The binder covers a patch of the target where several strands present aromatic, aliphatic and charged side chains, bordered by loops that contribute prolines, phenylalanines and acidic residues. The target is a bacterial YopX domain-containing protein, possibly just one domain of it, and the binder is a 119-residue nanobody.

Target sequence: MNTIQYIKDWISNKESFSFFLPDGPQGRPFDKQYLIDGVIENQNGVTIKMSGGIEFEFEGEVQYRDEFCNLIVNGFSVLRYKVNGVVNSEYLEGEFCLNGF

Starting nanobody sequence: EVQLVESGGGVVQPGGSLRLSCAASGSISDNAMFAWYRQAPGKQRELVALIYGDRPLKSADSVKGRFTISRVNAKDTVYLQMNSLRPEDTALYYCYMFKFSRRHFKSYWGQGTLVTVSS

Here is the predicted structure of the unmutated complex.
Amino acid sequence: MNTIQYIKDWISNKESFSFFLPDGPQGRPFDKQYLIDGVIENQNGVTIKMSGGIEFEFEGEVQYRDEFCNLIVNGFSVLRYKVNGVVNSEYLEGEFCLNGF
Amino acid sequence: EVQLVESGGGVVQPGGSLRLSCAASGSISDNAMFAWYRQAPGKQRELVALIYGDRPLKSADSVKGRFTISRVNAKDTVYLQMNSLRPEDTALYYCYMFKFSRRHFKSYWGQGTLVTVSS
Repeated sequence: MNTIQYIKDWISNKESFSFFLPDGPQGRPFDKQYLIDGVIENQNGVTIKMSGGIEFEFEGEVQYRDEFCNLIVNGFSVLRYKVNGVVNSEYLEGEFCLNGF
Repeated sequence: EVQLVESGGGVVQPGGSLRLSCAASGSISDNAMFAWYRQAPGKQRELVALIYGDRPLKSADSVKGRFTISRVNAKDTVYLQMNSLRPEDTALYYCYMFKFSRRHFKSYWGQGTLVTVSS
């Protein structure tokens, strides 16, 4: 199973999500839950669309580590955290985490 | 390095109560997520309850209203209060911790503590 398909399957088994950006959970209360509206592949990477206007655009060949309720995504060359179409922050290295139930 | 040690398991009659404890060693007070998982014979490990800091976030539907996860903020011990126990709660209960350190997310598991509910 390729990485993108694994991520899609992991998401499909869950109903509610939160996330951590590569700078970690610093200062952010873990009190908000989201839906994932879709996972979109393109030739440059993958985009995860969440509710609330939240999107994560990954460029490069992402890798994953399955930690049960936490899916770790790394290996990207760029991760863009977008809110309502606007890039809020950008990461060139590190790990992203989806937390899901 | 973090170590998790569970305690409080035992044999109890249906309808009884147990309180599980998970002691964590090391510096873990910030940005840690704790959970209790359980695994019954022949079944997959399942989430029981999840807490971030001192705020419970999720419980399995099968234990809602009966089990309560708790932690006093900045303490190194997480609890699971289990009330109105049923035979189907029989399982090995694991403490789980998930934290961010040095730009990496890492999971830690305890050895497990056995809960047996028998009529």

Residues are numbered sequentially along each chain rather than by an antibody scheme. Every structure and every shift in binding described here comes from computation, not experiment.

At the outset, the nanobody's CDR3 lies across the target's strands and reaches the loop from Pro22 to Pro25. CDR1 and CDR2 meet the target's Phe20, Pro25, Phe30 and Phe101, while the framework's Tyr37 and Trp109 rest against its Phe68. Each variant is built on the running best, initially this starting design, and compared with it.

The predicted affinity conferred by H104R, in CDR3, roughly equals that of the running best. Histidine lies against the target's Glu95, and arginine keeps that contact while adding a salt bridge. It also brings a positive charge close to the target's Arg65, so attraction and repulsion may offset each other. The starting design stays.

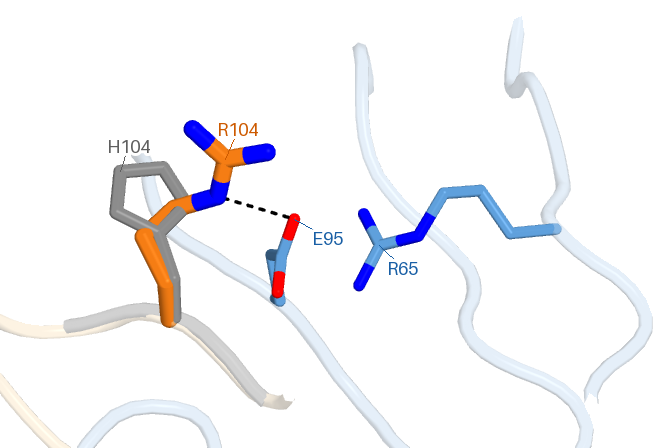
H104R beside the target's Arg65 and Glu95, with the old side chain gray, the new one orange and target residues blue. These views use one predicted model apiece and draw its polar contacts as dashes; the text counts only contacts that most of the models share.

Against the running best, F100Y is predicted to leave binding essentially unchanged. This CDR3 ring lies along the target's loop from Pro22 to Pro25. Tyrosine preserves the packing and hydrogen-bonds to the Pro22 backbone, but a hydroxyl gives up water to make such a bond, which may cancel the gain. Phenylalanine is retained.

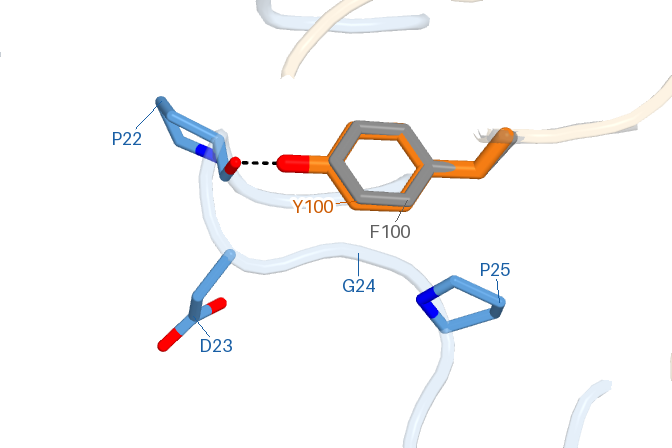
F100Y with the target's Pro22, Asp23, Gly24 and Pro25.

R103N with F105K, both in CDR3, appears in the model to impair binding. Asn103 gives up arginine's salt bridge to the target's Glu93. Lys105 still reaches the target's Ile72, Glu95 and Cys97 but loses the ring's contact with Phe20, and the binder's Phe100 shifts off much of its loop. Putting a charge in a largely nonpolar site is a plausible cause, though the mutations are not separated. Both are dropped.

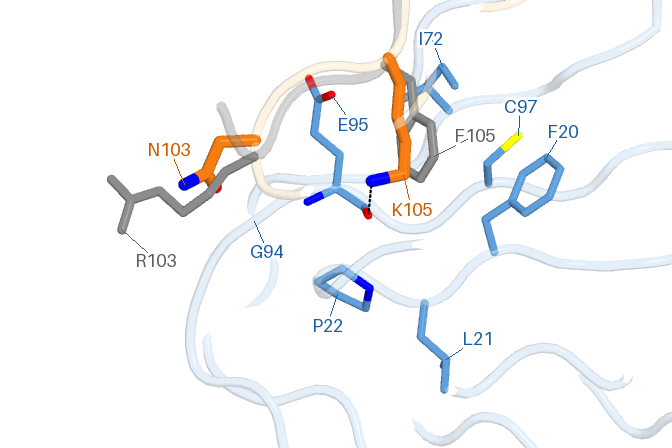
F105K and R103N with target residues including Phe20, Ile72, Glu95 and Cys97.

Per the model, N31Y with S107Y probably lowers affinity. In CDR1, Tyr31 extends asparagine's contact with the target's Pro25 to Gln26. In CDR3, Tyr107 keeps serine's hydrogen bond to the target's Glu67 and also presses against that residue. These added contacts do not explain the decline, and the pair is discarded.

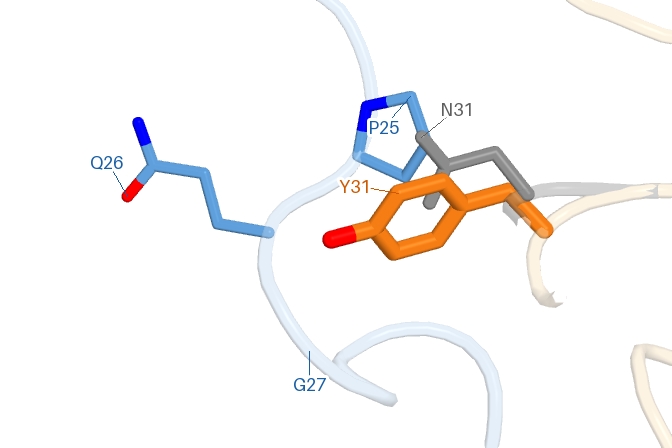
N31Y with the target's Pro25, Gln26 and Gly27.

What is modeled next is R103K with F105T, and it appears to impair binding severely. No reliable placement emerges for the new side chains. Lysine preserves the charge that paired with the target's Glu93, whereas threonine is far too small to replace a ring spanning the target's Phe20, Ile72 and Cys97. That makes position 105 the likelier culprit, and neither mutation is kept.

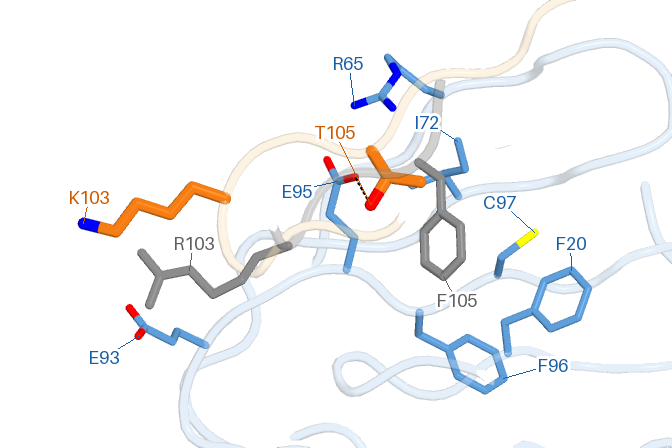
F105T and R103K with target residues including Phe20, Ile72, Glu93 and Cys97.

For S107Q, the prediction is a worse binder. Serine hydrogen-bonds to the target's Glu67, and glutamine could in principle do likewise, but its position cannot be modeled with confidence. Taken with the Tyr107 variant, this suggests that larger side chains fit poorly here. Serine stays.

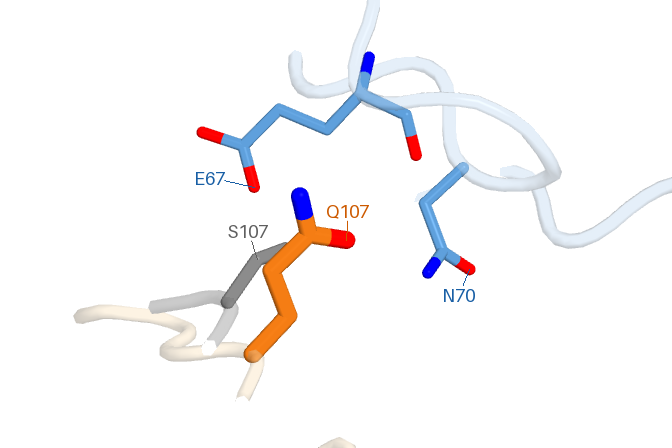
S107Q with the target's Glu67 and Asn70.

The computed affinity conferred by L50M with Y52W, both in CDR2, about matches that of the running best. Methionine lies against the target's Phe101 just as leucine does. Tryptophan keeps tyrosine's contact with the target's Phe30 and also reaches Phe20 and Pro25. This nonpolar surface seems to accept the broader ring without rewarding it, and the starting design remains in place.

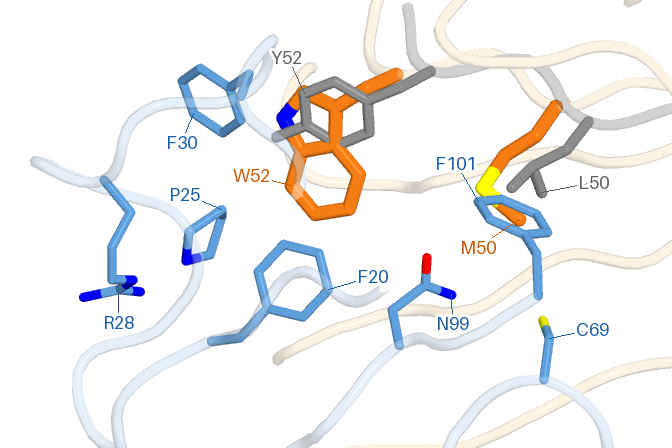
Y52W and L50M with target residues including Phe20, Pro25, Phe30 and Phe101.

Against the running best, F100R with F105I is predicted to make a much poorer binder. The model settles on no trustworthy arrangement for either residue. Both CDR3 rings are removed, one from the target's Pro22 loop and one from the site around its Phe20 and Cys97. Isoleucine is hydrophobic but may lack the reach of a flat ring, although arginine could also be responsible. The pair is set aside.

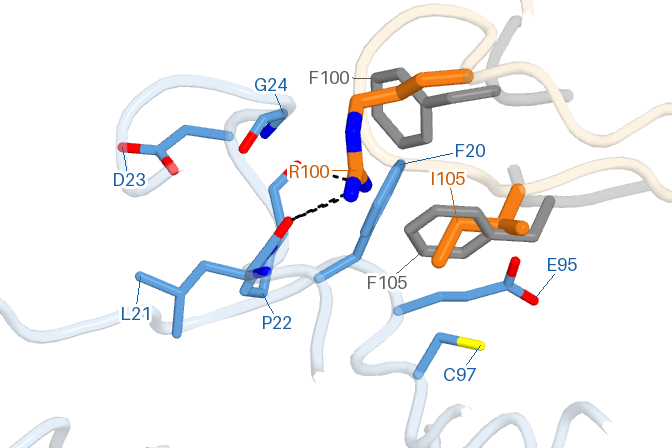
F105I and F100R with target residues including Phe20, Pro22, Asp23, Gly24 and Cys97.

M33Q with R103G appears in the model to improve binding. In CDR1, Gln33 trades methionine's packing on the target's Phe20 and Phe30 for a hydrogen bond to its Asn70. In CDR3, Gly103 abandons the salt bridge to the target's Glu93 and only grazes the surface. The amide may supply a well-placed polar partner, or glycine may let the loop relax; the credit cannot be divided. This variant becomes the running best.

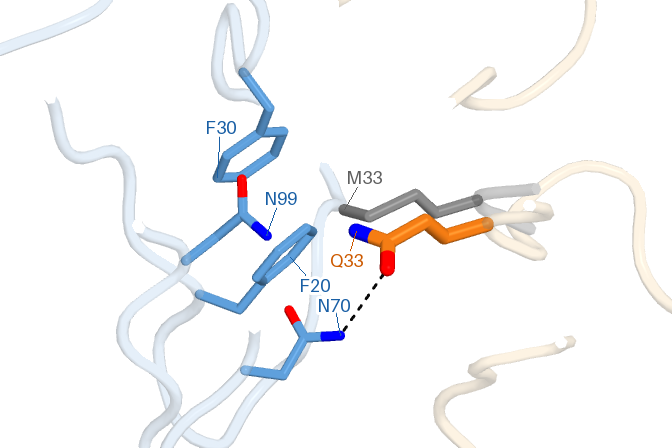
M33Q with the target's Phe20, Phe30, Asn70 and Asn99.

Per the model, K58H probably boosts affinity. Both CDR2 side chains lie against the target's Phe101, but a compact, mostly neutral ring plausibly suits that aromatic partner better than a flexible, charged lysine. Elsewhere, the binder's Tyr37 and Tyr96 gain hydrogen bonds to the target's backbone at Cys69 and Glu67, respectively, while its Leu47 leaves Cys69 and its Tyr52 leaves Pro25. His58 is carried forward.

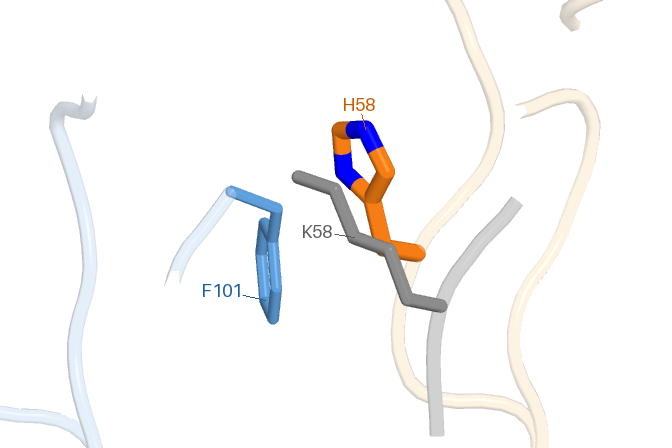
K58H with the target's Phe101.

Modeled next is F100Y with G103K, which appears to leave binding unaffected. Tyr100 again adds a hydrogen bond to the backbone of the target's Pro22, and Lys103 restores the salt bridge to its Glu93 that glycine cannot make. Neither bond seems to be worth much, perhaps because water competes for both. The running best is unchanged.

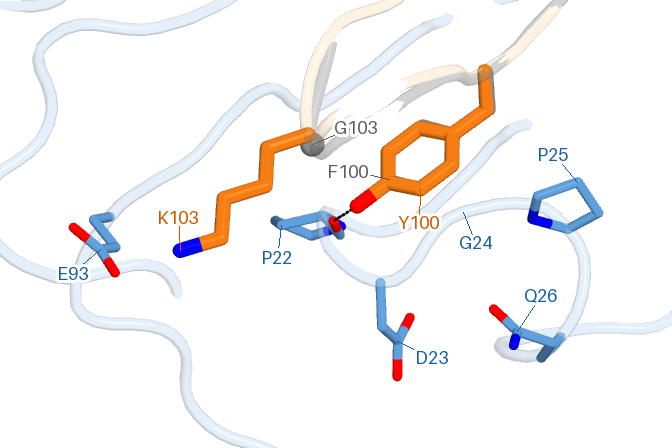
F100Y and G103K with the target's Pro22 to Gln26 loop and Glu93.

For F98Y, the prediction is a far worse binder. This CDR3 phenylalanine sits against the target's Asn70, Ile72 and Cys97, and the tyrosine cannot be placed with any certainty. Since only a hydroxyl is added, the site is probably too snug for it or offers it no polar partner. Phe98 is retained.

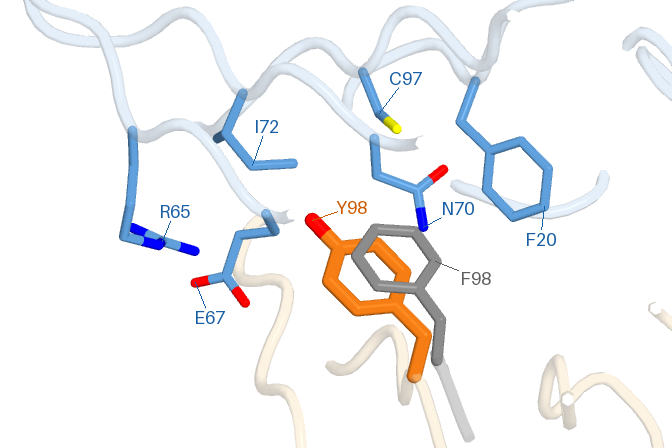
F98Y with target residues including Phe20, Asn70, Ile72 and Cys97.

The expected affinity conferred by Y52H with R55Y, both in CDR2, is level with that of the running best. His52 preserves tyrosine's contacts with the target's Phe20 and Phe30. Arg55 merely brushes the target's Asp31, whereas Tyr55 lies against both Asp31 and Phe30. A smaller ring seems adequate at 52, at least in this pairing, but neither mutation is adopted.

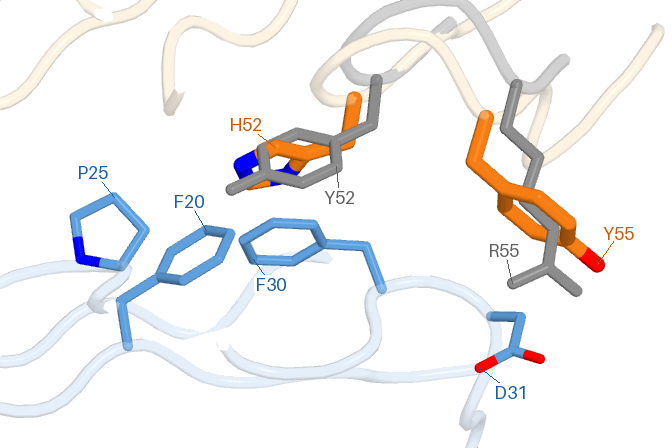
Y52H and R55Y with the target's Phe20, Pro25, Phe30 and Asp31.

Against the running best, S107G is predicted to bind about equally well. Serine's hydrogen bond to the target's Glu67 disappears, while the binder's Tyr96 gains one to Glu67 and loses its bond to the target's Asn70. Given the tyrosine and glutamine results, small size may matter more at 107 than the hydroxyl does. Serine is kept.

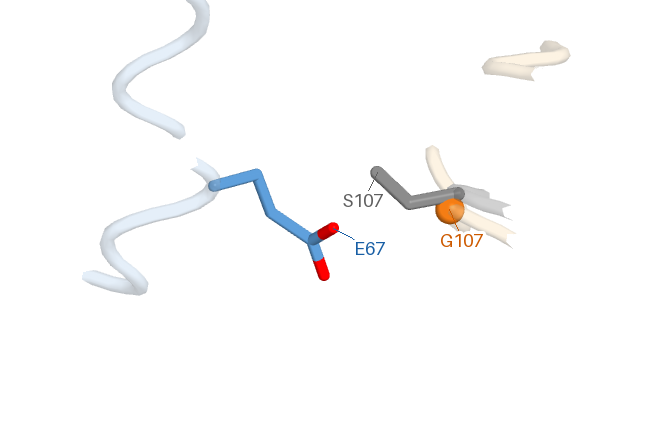
S107G with the target's Glu67.

S101V with H104R, both in CDR3, appears in the model to improve binding. Neither serine nor valine at 101 touches the target consistently. Arg104 replaces histidine's hydrogen bond to the target's Glu95 with a salt bridge, still close to the like charge of its Arg65. H104R alone was neutral in the starting design, so valine may be shaping the loop, or the intervening mutations may have changed what arginine contributes. Both join the running best.

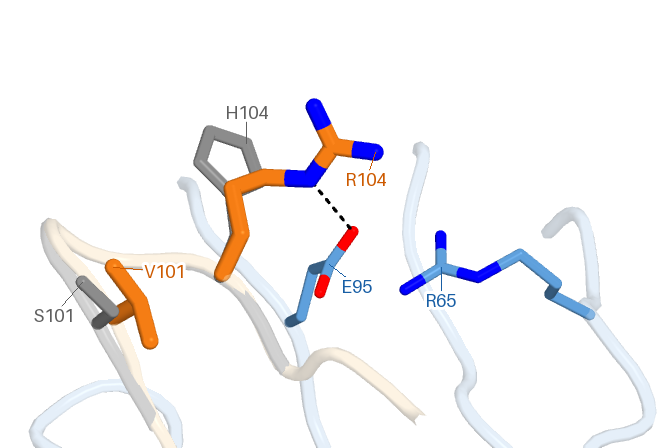
H104R and S101V with the target's Arg65 and Glu95.

Per the model, Y52N probably lowers affinity. Asparagine loses tyrosine's packing on the target's Phe20 and Phe30 and makes only glancing contact with its Asp31. The binder's Tyr37 also loses its hydrogen bond to the backbone of the target's Cys69. Since variants with tryptophan or histidine here held their ground, a ring seems to be what counts. Tyr52 stays.

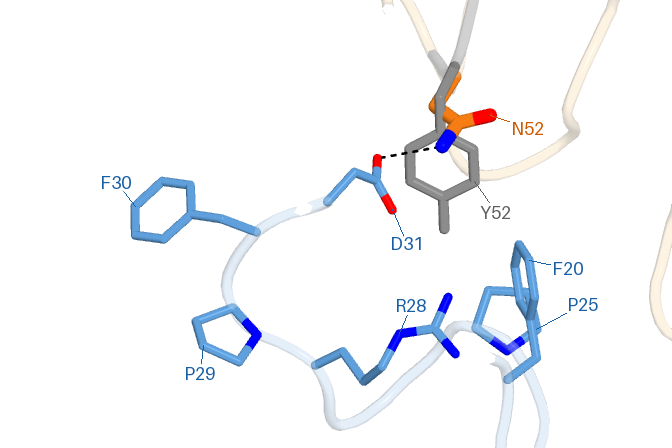
Y52N with target residues including Phe20, Pro25, Phe30 and Asp31.

The best design overall carries M33Q, K58H, S101V, R103G and H104R. It is predicted to bind far better than the starting nanobody, with moderate confidence in the modeled interface.

Final nanobody sequence: EVQLVESGGGVVQPGGSLRLSCAASGSISDNAQFAWYRQAPGKQRELVALIYGDRPLHSADSVKGRFTISRVNAKDTVYLQMNSLRPEDTALYYCYMFKFVRGRFKSYWGQGTLVTVSS

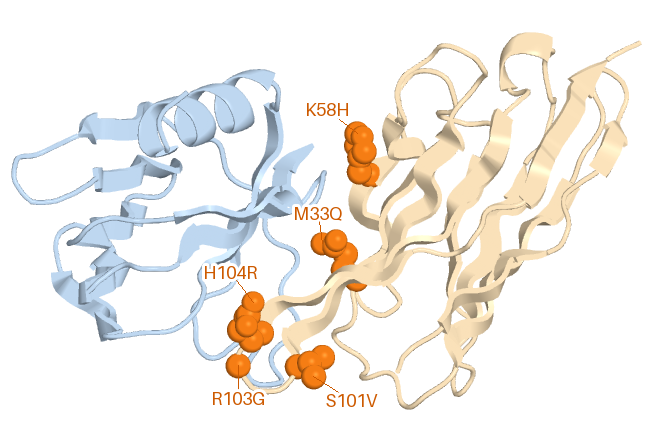
The final complex, with the target pale blue, the binder pale orange and the side chains that differ from the start as orange spheres.

For this target, the predictions favor an aromatic core in the binder. Phe98 and Phe105 cover the target's Phe20, Ile72 and Cys97, phenylalanine or tyrosine at 100 lines its Pro22 loop, and a ring at 52 meets its Phe20 and Phe30. Histidine is preferred to lysine at 58, against the target's Phe101, and the framework's Tyr37, Arg45 and Trp109 surround the target's Phe68.

Among the binder's polar contacts, the predictions favor Gln33 facing the target's Asn70, tested alongside Gly103, and Arg104 facing its Glu95, tested alongside Val101. A salt bridge from position 103 looks dispensable. They argue against a hydroxyl on the ring at 98, a small polar residue at 52 and anything bulky at 107. Replacing the ring at 105 also looks costly, although it was only tried together with other mutations.